Interviewer: The target is the bacterial hydrogenase nickel incorporation protein HypB: MHRTAVKKVVLEGVLDANDALAQANRQAFDHAGNFVVNMMSSPGAGKTALLEHTLDRTLGKVRIGVLEGDVQTTLDADRLARFHAPIVQVNTGAGFGGECHLDANMVRSGLAELPLHDIDVLVIENVGNLVCPAEFKVGEDVRVMVYAITEGEEKPLKYPLMFRSADLVLVNKMDLLPHLHFDLEKFLRNLDAVNPGVERILTSAATGRGVDEWCSWLTGRHKD

The starting nanobody, numbered sequentially along its chain, is: EVQLVESGGGLVQPGGSLRLSCAASGSISSIKSKAWYRQAPGKGRELVAGIVLRDFTIYADSVKGRFTISRDNAKNTLYLQMNSLRPEDTAVYYCAFGRLGSLDEDDFDYWGQGTLVTVSS

Where do they meet?

Designer: On a mostly helical patch of HypB, where nonpolar Pro160 and Leu161 lie near Glu135, Lys158, Arg164 and the loop residue Tyr159. The nanobody's CDR2 covers Pro160 and Leu161, CDR3 runs along Lys158 and Tyr159, and Lys32 in CDR1 forms a salt bridge with Glu135. All structures and binding effects here are computed, not measured, and may be mistaken.

Interviewer: What does Phe56 to Ile do in CDR2?

Designer: Predicted binding is improved, and this mutant becomes the working design. Both side chains touch the target's Pro160 and Arg164, but Ile trades Val194 for Leu161. A branched chain may fit this nonpolar patch better than a flat ring.

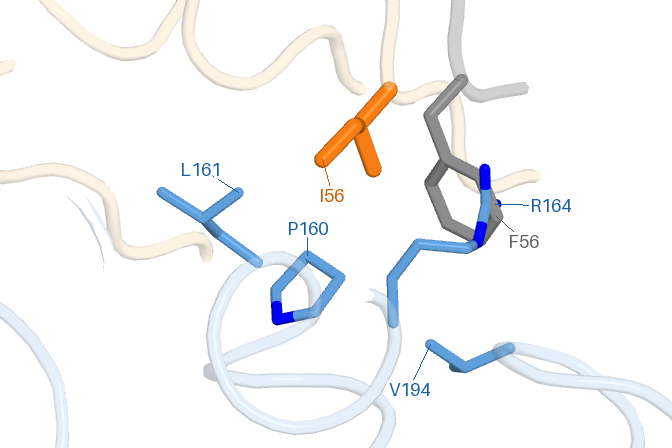
Phe56 to Ile near Pro160, Leu161, Arg164 and Val194, with the old side chain gray, the new one orange and target residues blue. Here and below, any dashes link polar atoms that lie close in one sampled model; the text counts only contacts that most of the models share.

Interviewer: And nearby, Ile58 to Val?

Designer: Predicted binding is essentially unchanged, so Ile stays. Val keeps the contact with HypB's Pro160 and adds Leu157, to no evident benefit.

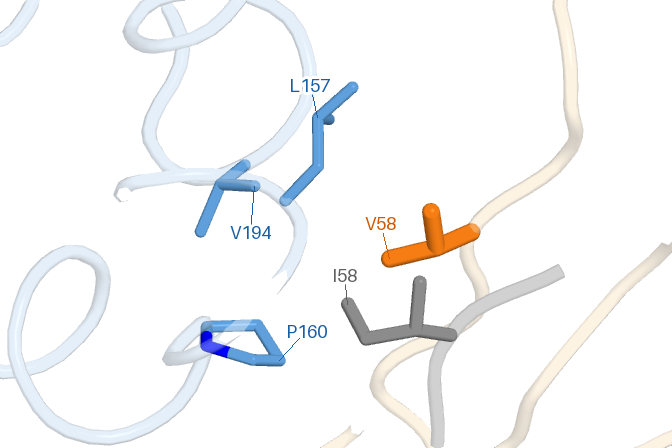
Ile58 to Val beside the target's Leu157, Pro160 and Val194.

Interviewer: In CDR3, what about Gly101 to Phe with Ser102 to Trp?

Designer: Predicted binding is far weaker. Gly101 only grazes the target's Val131 and Glu135, and Ser102 rests against Tyr159. With two large rings there, no reliable binding arrangement emerges. Crowding is plausible, but neither replacement can be singled out.

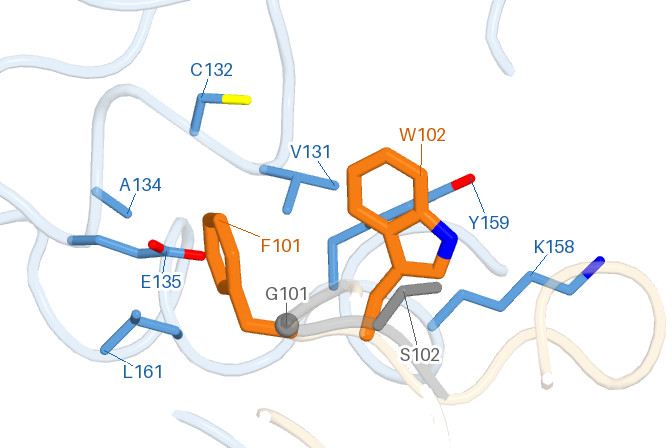
Gly101 to Phe and Ser102 to Trp, overlaid on the earlier pose near the target's Val131, Glu135 and Tyr159.

Interviewer: Gly101 to Val with Asp104 to Ala?

Designer: The modelled interaction gets much stronger, and both enter the working design. Val101 lies against HypB's Glu135 and Leu161, apparently filling space that Gly leaves empty. Position 104 switches from Lys158 to Tyr159, while the nanobody's framework Leu47 picks up Lys158. The gain could come from either replacement or both.

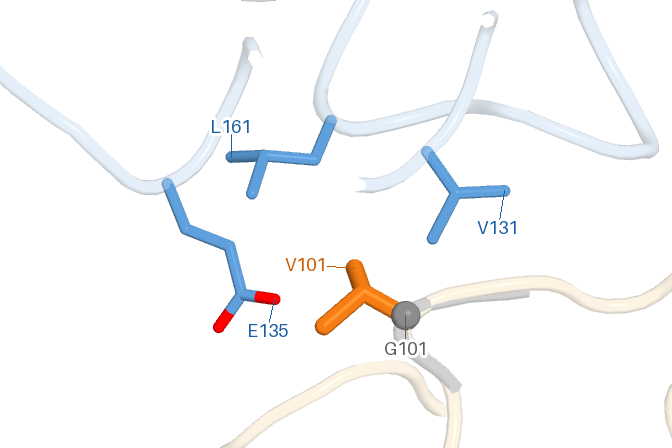
Gly101 to Val among the target's Val131, Glu135 and Leu161.

Interviewer: What happens with Ser102 to Ala?

Designer: Predicted binding is about the same, and Ser is retained. Ala also touches the target's Tyr159, suggesting the hydroxyl is dispensable. Elsewhere, the nanobody's Asp107 gains a hydrogen bond to Tyr159 and Ala104 reaches Lys158, while Ile56 loses Leu161.

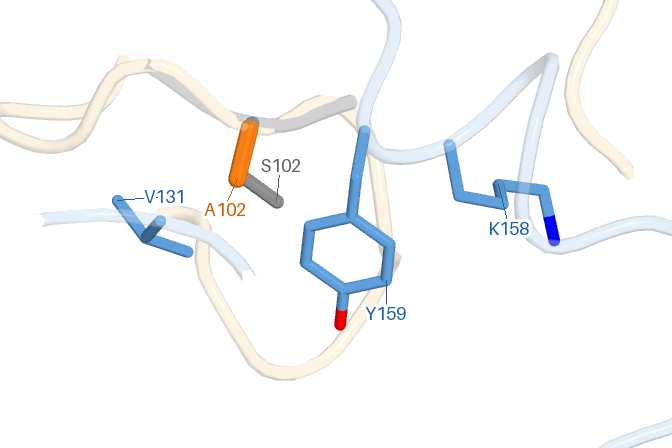
Ser102 to Ala near the target's Val131, Lys158 and Tyr159.

Interviewer: Take Lys32 to His together with Ser102 to Trp.

Designer: Predicted binding is sharply reduced, with no dependable placement on the target. His is shorter than Lys and mostly neutral, a poor substitute in the salt bridge to HypB's Glu135. Trp also brings bulk beside Tyr159, so either could be responsible.

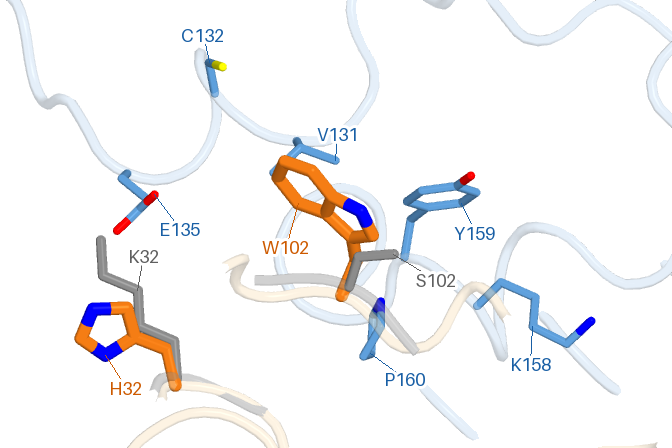
Lys32 to His and Ser102 to Trp, superimposed on the earlier pose near the target's Glu135 and Tyr159.

Interviewer: How about Val101 to His and Ala104 to Leu?

Designer: The modelled interaction gets much weaker. The nanobody shifts, with His101 leaving the target's Glu135 and Leu161 to brush Lys158 and Pro160, and Leu104 leaving Tyr159 for Glu154, Leu157 and Lys158. New contacts form, including a salt bridge from the nanobody's Asp107 to Lys158. They apparently cannot offset the losses, among them Lys32's salt bridge and Ile56's hold on Pro160.

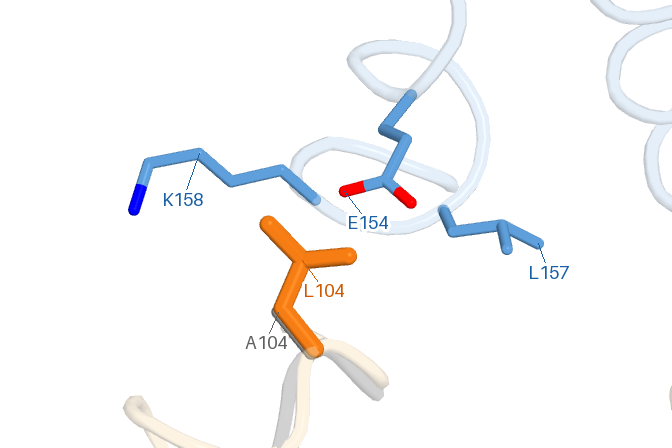
Ala104 to Leu near the target's Glu154, Leu157 and Lys158, with the old binder laid onto the new pose.

Interviewer: And Ile56 to Glu with Val101 to His?

Designer: Predicted binding is greatly reduced, and the complex has no trustworthy pose. Glu might in principle pair with HypB's Arg164, but Ile56 and Val101 both touch Leu161, and making both polar probably deprives it of nonpolar partners.

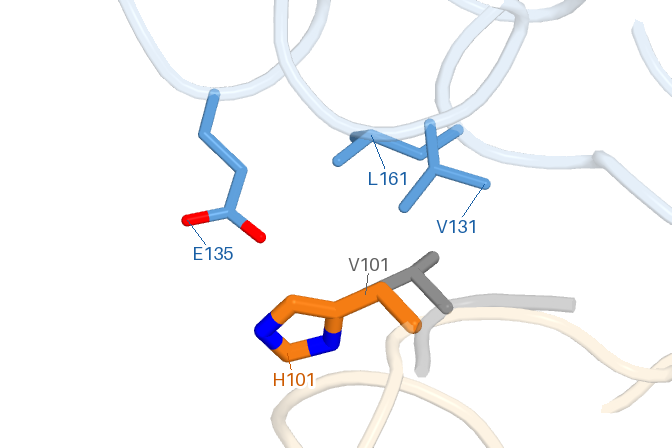
Val101 to His beside the target's Val131, Glu135 and Leu161.

Interviewer: What of Val101 to Ile alone?

Designer: Predicted binding is weaker. Ile still meets the target's Glu135 and Leu161, but the nanobody's Leu53 and Ile56 both lose Leu161. The extra carbon may nudge CDR2 away from it.

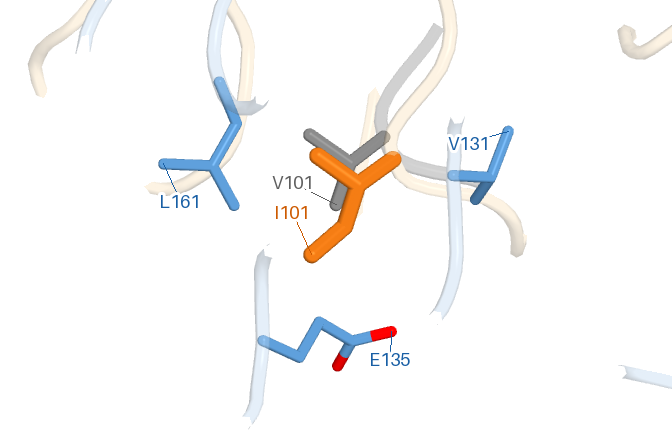
Val101 to Ile with the target's Val131, Glu135 and Leu161.

Interviewer: Ser102 to Arg?

Designer: The modelled interaction gets far weaker. Ser sits against HypB's Tyr159, whereas the Arg mutant cannot be placed with confidence. Since Ala is tolerated and both Trp mutants fare badly, room here is probably limited. Positive charge near the target's Lys158 may also hurt.

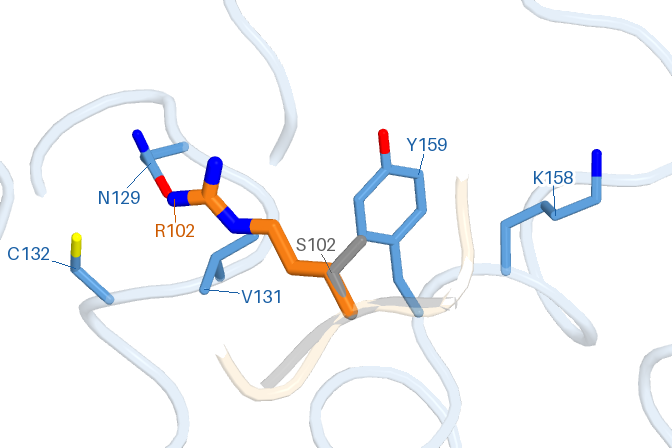
Ser102 to Arg, overlaid on the earlier pose near the target's Val131, Lys158 and Tyr159.

Interviewer: What does Ala104 to Lys do?

Designer: Predicted binding is much weaker. Instead of touching the target's Tyr159, Lys contacts Lys158, forms a salt bridge with Glu154 and makes a backbone hydrogen bond with Leu157. These come in a different pose, so attractive local bonds seem to cost a better overall fit.

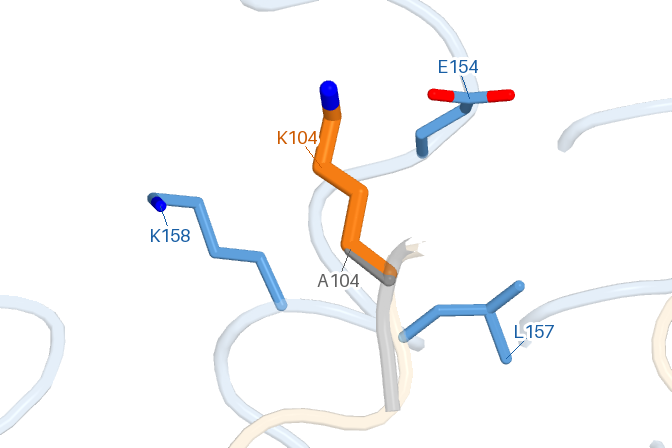
Ala104 to Lys near the target's Glu154, Leu157 and Lys158, with the old binder placed on the new pose.

Interviewer: Suppose Val101 to Ser accompanies Ala104 to Leu.

Designer: Predicted binding is reduced. The pose shifts, Ser101 only skims HypB's Lys158 and Pro160, and Leu104 again settles on Glu154, Leu157 and Lys158. The nanobody's Ile58 gains Ala193 and Val194, but Lys32 loses its salt bridge and Leu53 loses Leu161. Both Leu104 mutants and the Lys104 mutant move, hinting that long side chains there displace the nanobody.

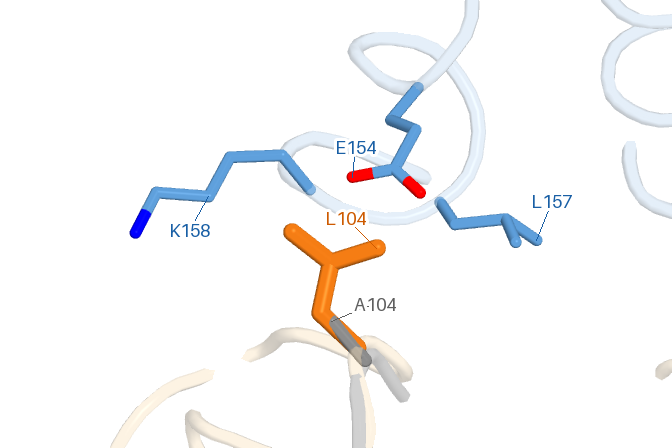
Ala104 to Leu beside the target's Glu154, Leu157 and Lys158, with the old binder superimposed on the new pose.

Interviewer: Back in CDR2, Val52 to Thr with Ile56 to Val?

Designer: The modelled interaction gets weaker. Thr52 still touches the target's Pro160, but brings a hydroxyl to a nonpolar surface. The shorter Val56 keeps Pro160 and Arg164 without reaching Leu161. As the pose shifts, the nanobody's Leu53 gains Glu135, while Leu47 loses Lys158 and Ala104 loses Tyr159. Either replacement could contribute.

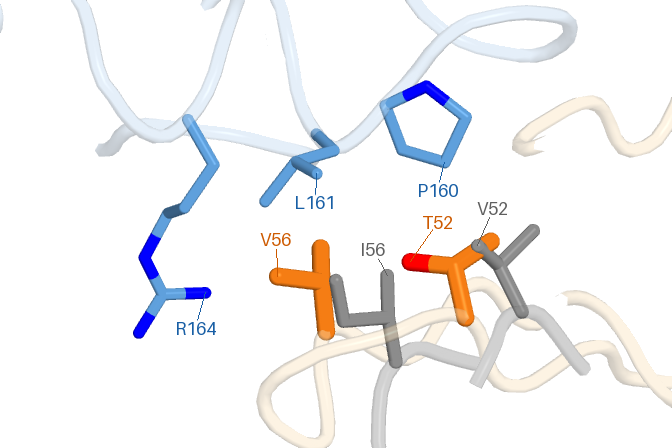
Val52 to Thr and Ile56 to Val by the target's Pro160, Leu161 and Arg164.

Interviewer: What about Ile58 to Val, now with Val101 and Ala104 present?

Designer: Predicted binding is stronger, and Val58 joins the working design. Both side chains touch HypB's Leu157 and Pro160, so the contacts don't explain the gain. The same replacement is neutral before the CDR3 changes, suggesting that its value depends on the rest of the interface.

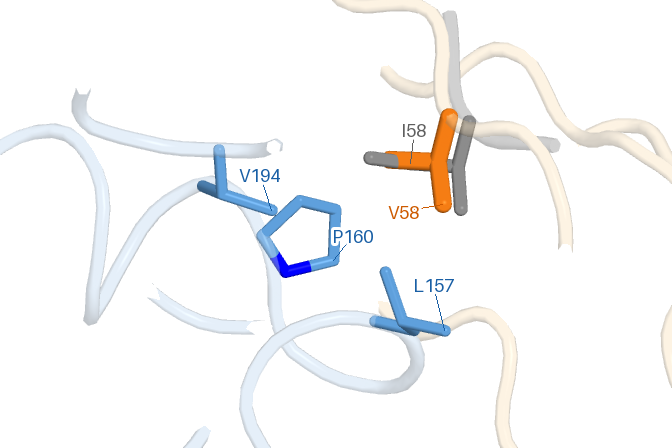
Ile58 to Val near the target's Leu157, Pro160 and Val194.

Interviewer: And Val101 to Phe by itself?

Designer: Predicted binding is reduced. Phe touches the target's Glu135 and Leu161 just as Val does. Taken with the Ile result, this suggests a space best suited to Val's size.

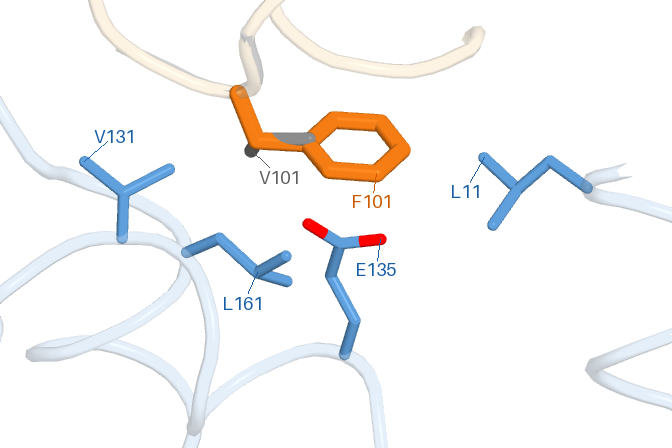
Val101 to Phe near the target's Val131, Glu135 and Leu161, with the old binder laid onto the new pose.

Interviewer: How does Leu53 to Phe fare?

Designer: The modelled interaction gets a great deal weaker. Both residues lie against HypB's Leu161, so the contacts give no clear cause. A rigid ring may fit that surface less well.

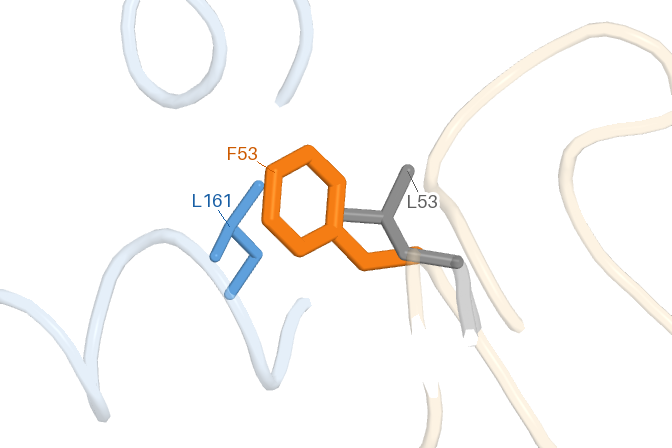
Leu53 to Phe against the target's Leu161, with the old binder overlaid on the new pose.

Interviewer: Val52 to Ile with Asp107 to Ile?

Designer: Predicted binding is far weaker. Ile52 stays on the target's Pro160, and position 107 goes from grazing Val131 and Tyr159 to no lasting contact. The nanobody's Ser102 gains a hydrogen bond to the Lys158 backbone, but Ile56 loses both Pro160 and Leu161. The larger Ile52 may crowd it out, though losing Asp107 could matter too.

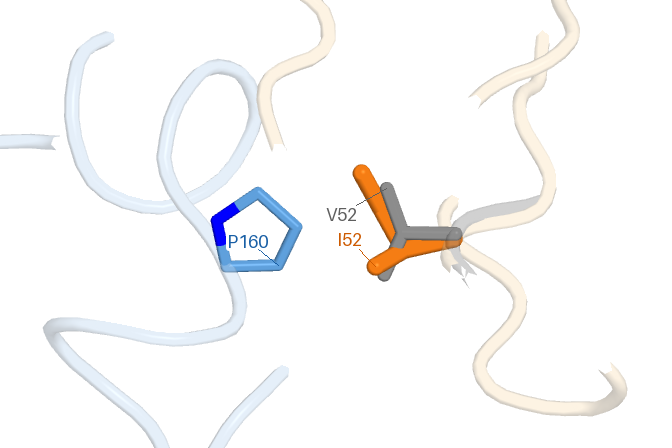
Val52 to Ile at the target's Pro160, with the old binder placed on the new pose.

Interviewer: Which design comes out best overall?

Designer: The one carrying Phe56 to Ile, Ile58 to Val, Gly101 to Val and Asp104 to Ala. Its predicted binding is much stronger than at the start, and its interface is modelled with confidence.

Its sequence is: EVQLVESGGGLVQPGGSLRLSCAASGSISSIKSKAWYRQAPGKGRELVAGIVLRDITVYADSVKGRFTISRDNAKNTLYLQMNSLRPEDTAVYYCAFGRLVSLAEDDFDYWGQGTLVTVSS

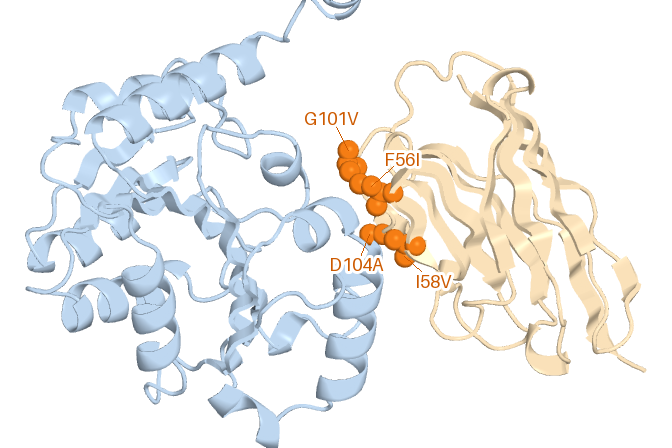
The final complex, with HypB pale blue, the nanobody pale orange and side chains that differ from the start as orange spheres.

Interviewer: So what does this target want from a binder?

Designer: The predictions favor closely fitted aliphatic side chains around HypB's Leu157, Pro160 and Leu161, supplied by the nanobody's Val52, Leu53, Ile56, Val58 and Val101, with framework Leu47 against Leu157 and Lys158. Beside Tyr159 they favor small residues: Ser or Ala at 102, and Ala at 104. The best model also has a backbone hydrogen bond from Leu103 to the target's Lys158, and salt bridges from Lys32 to Glu135 and from framework Asp61 to Arg189.

They disfavor aromatic rings at 53, 56 and 101, and long or bulky side chains at 102 and 104. Polar residues at 52, 56 and 101 also look unpromising, though they appear only in paired replacements. New contacts that pull the nanobody out of its pose bring no predicted advantage.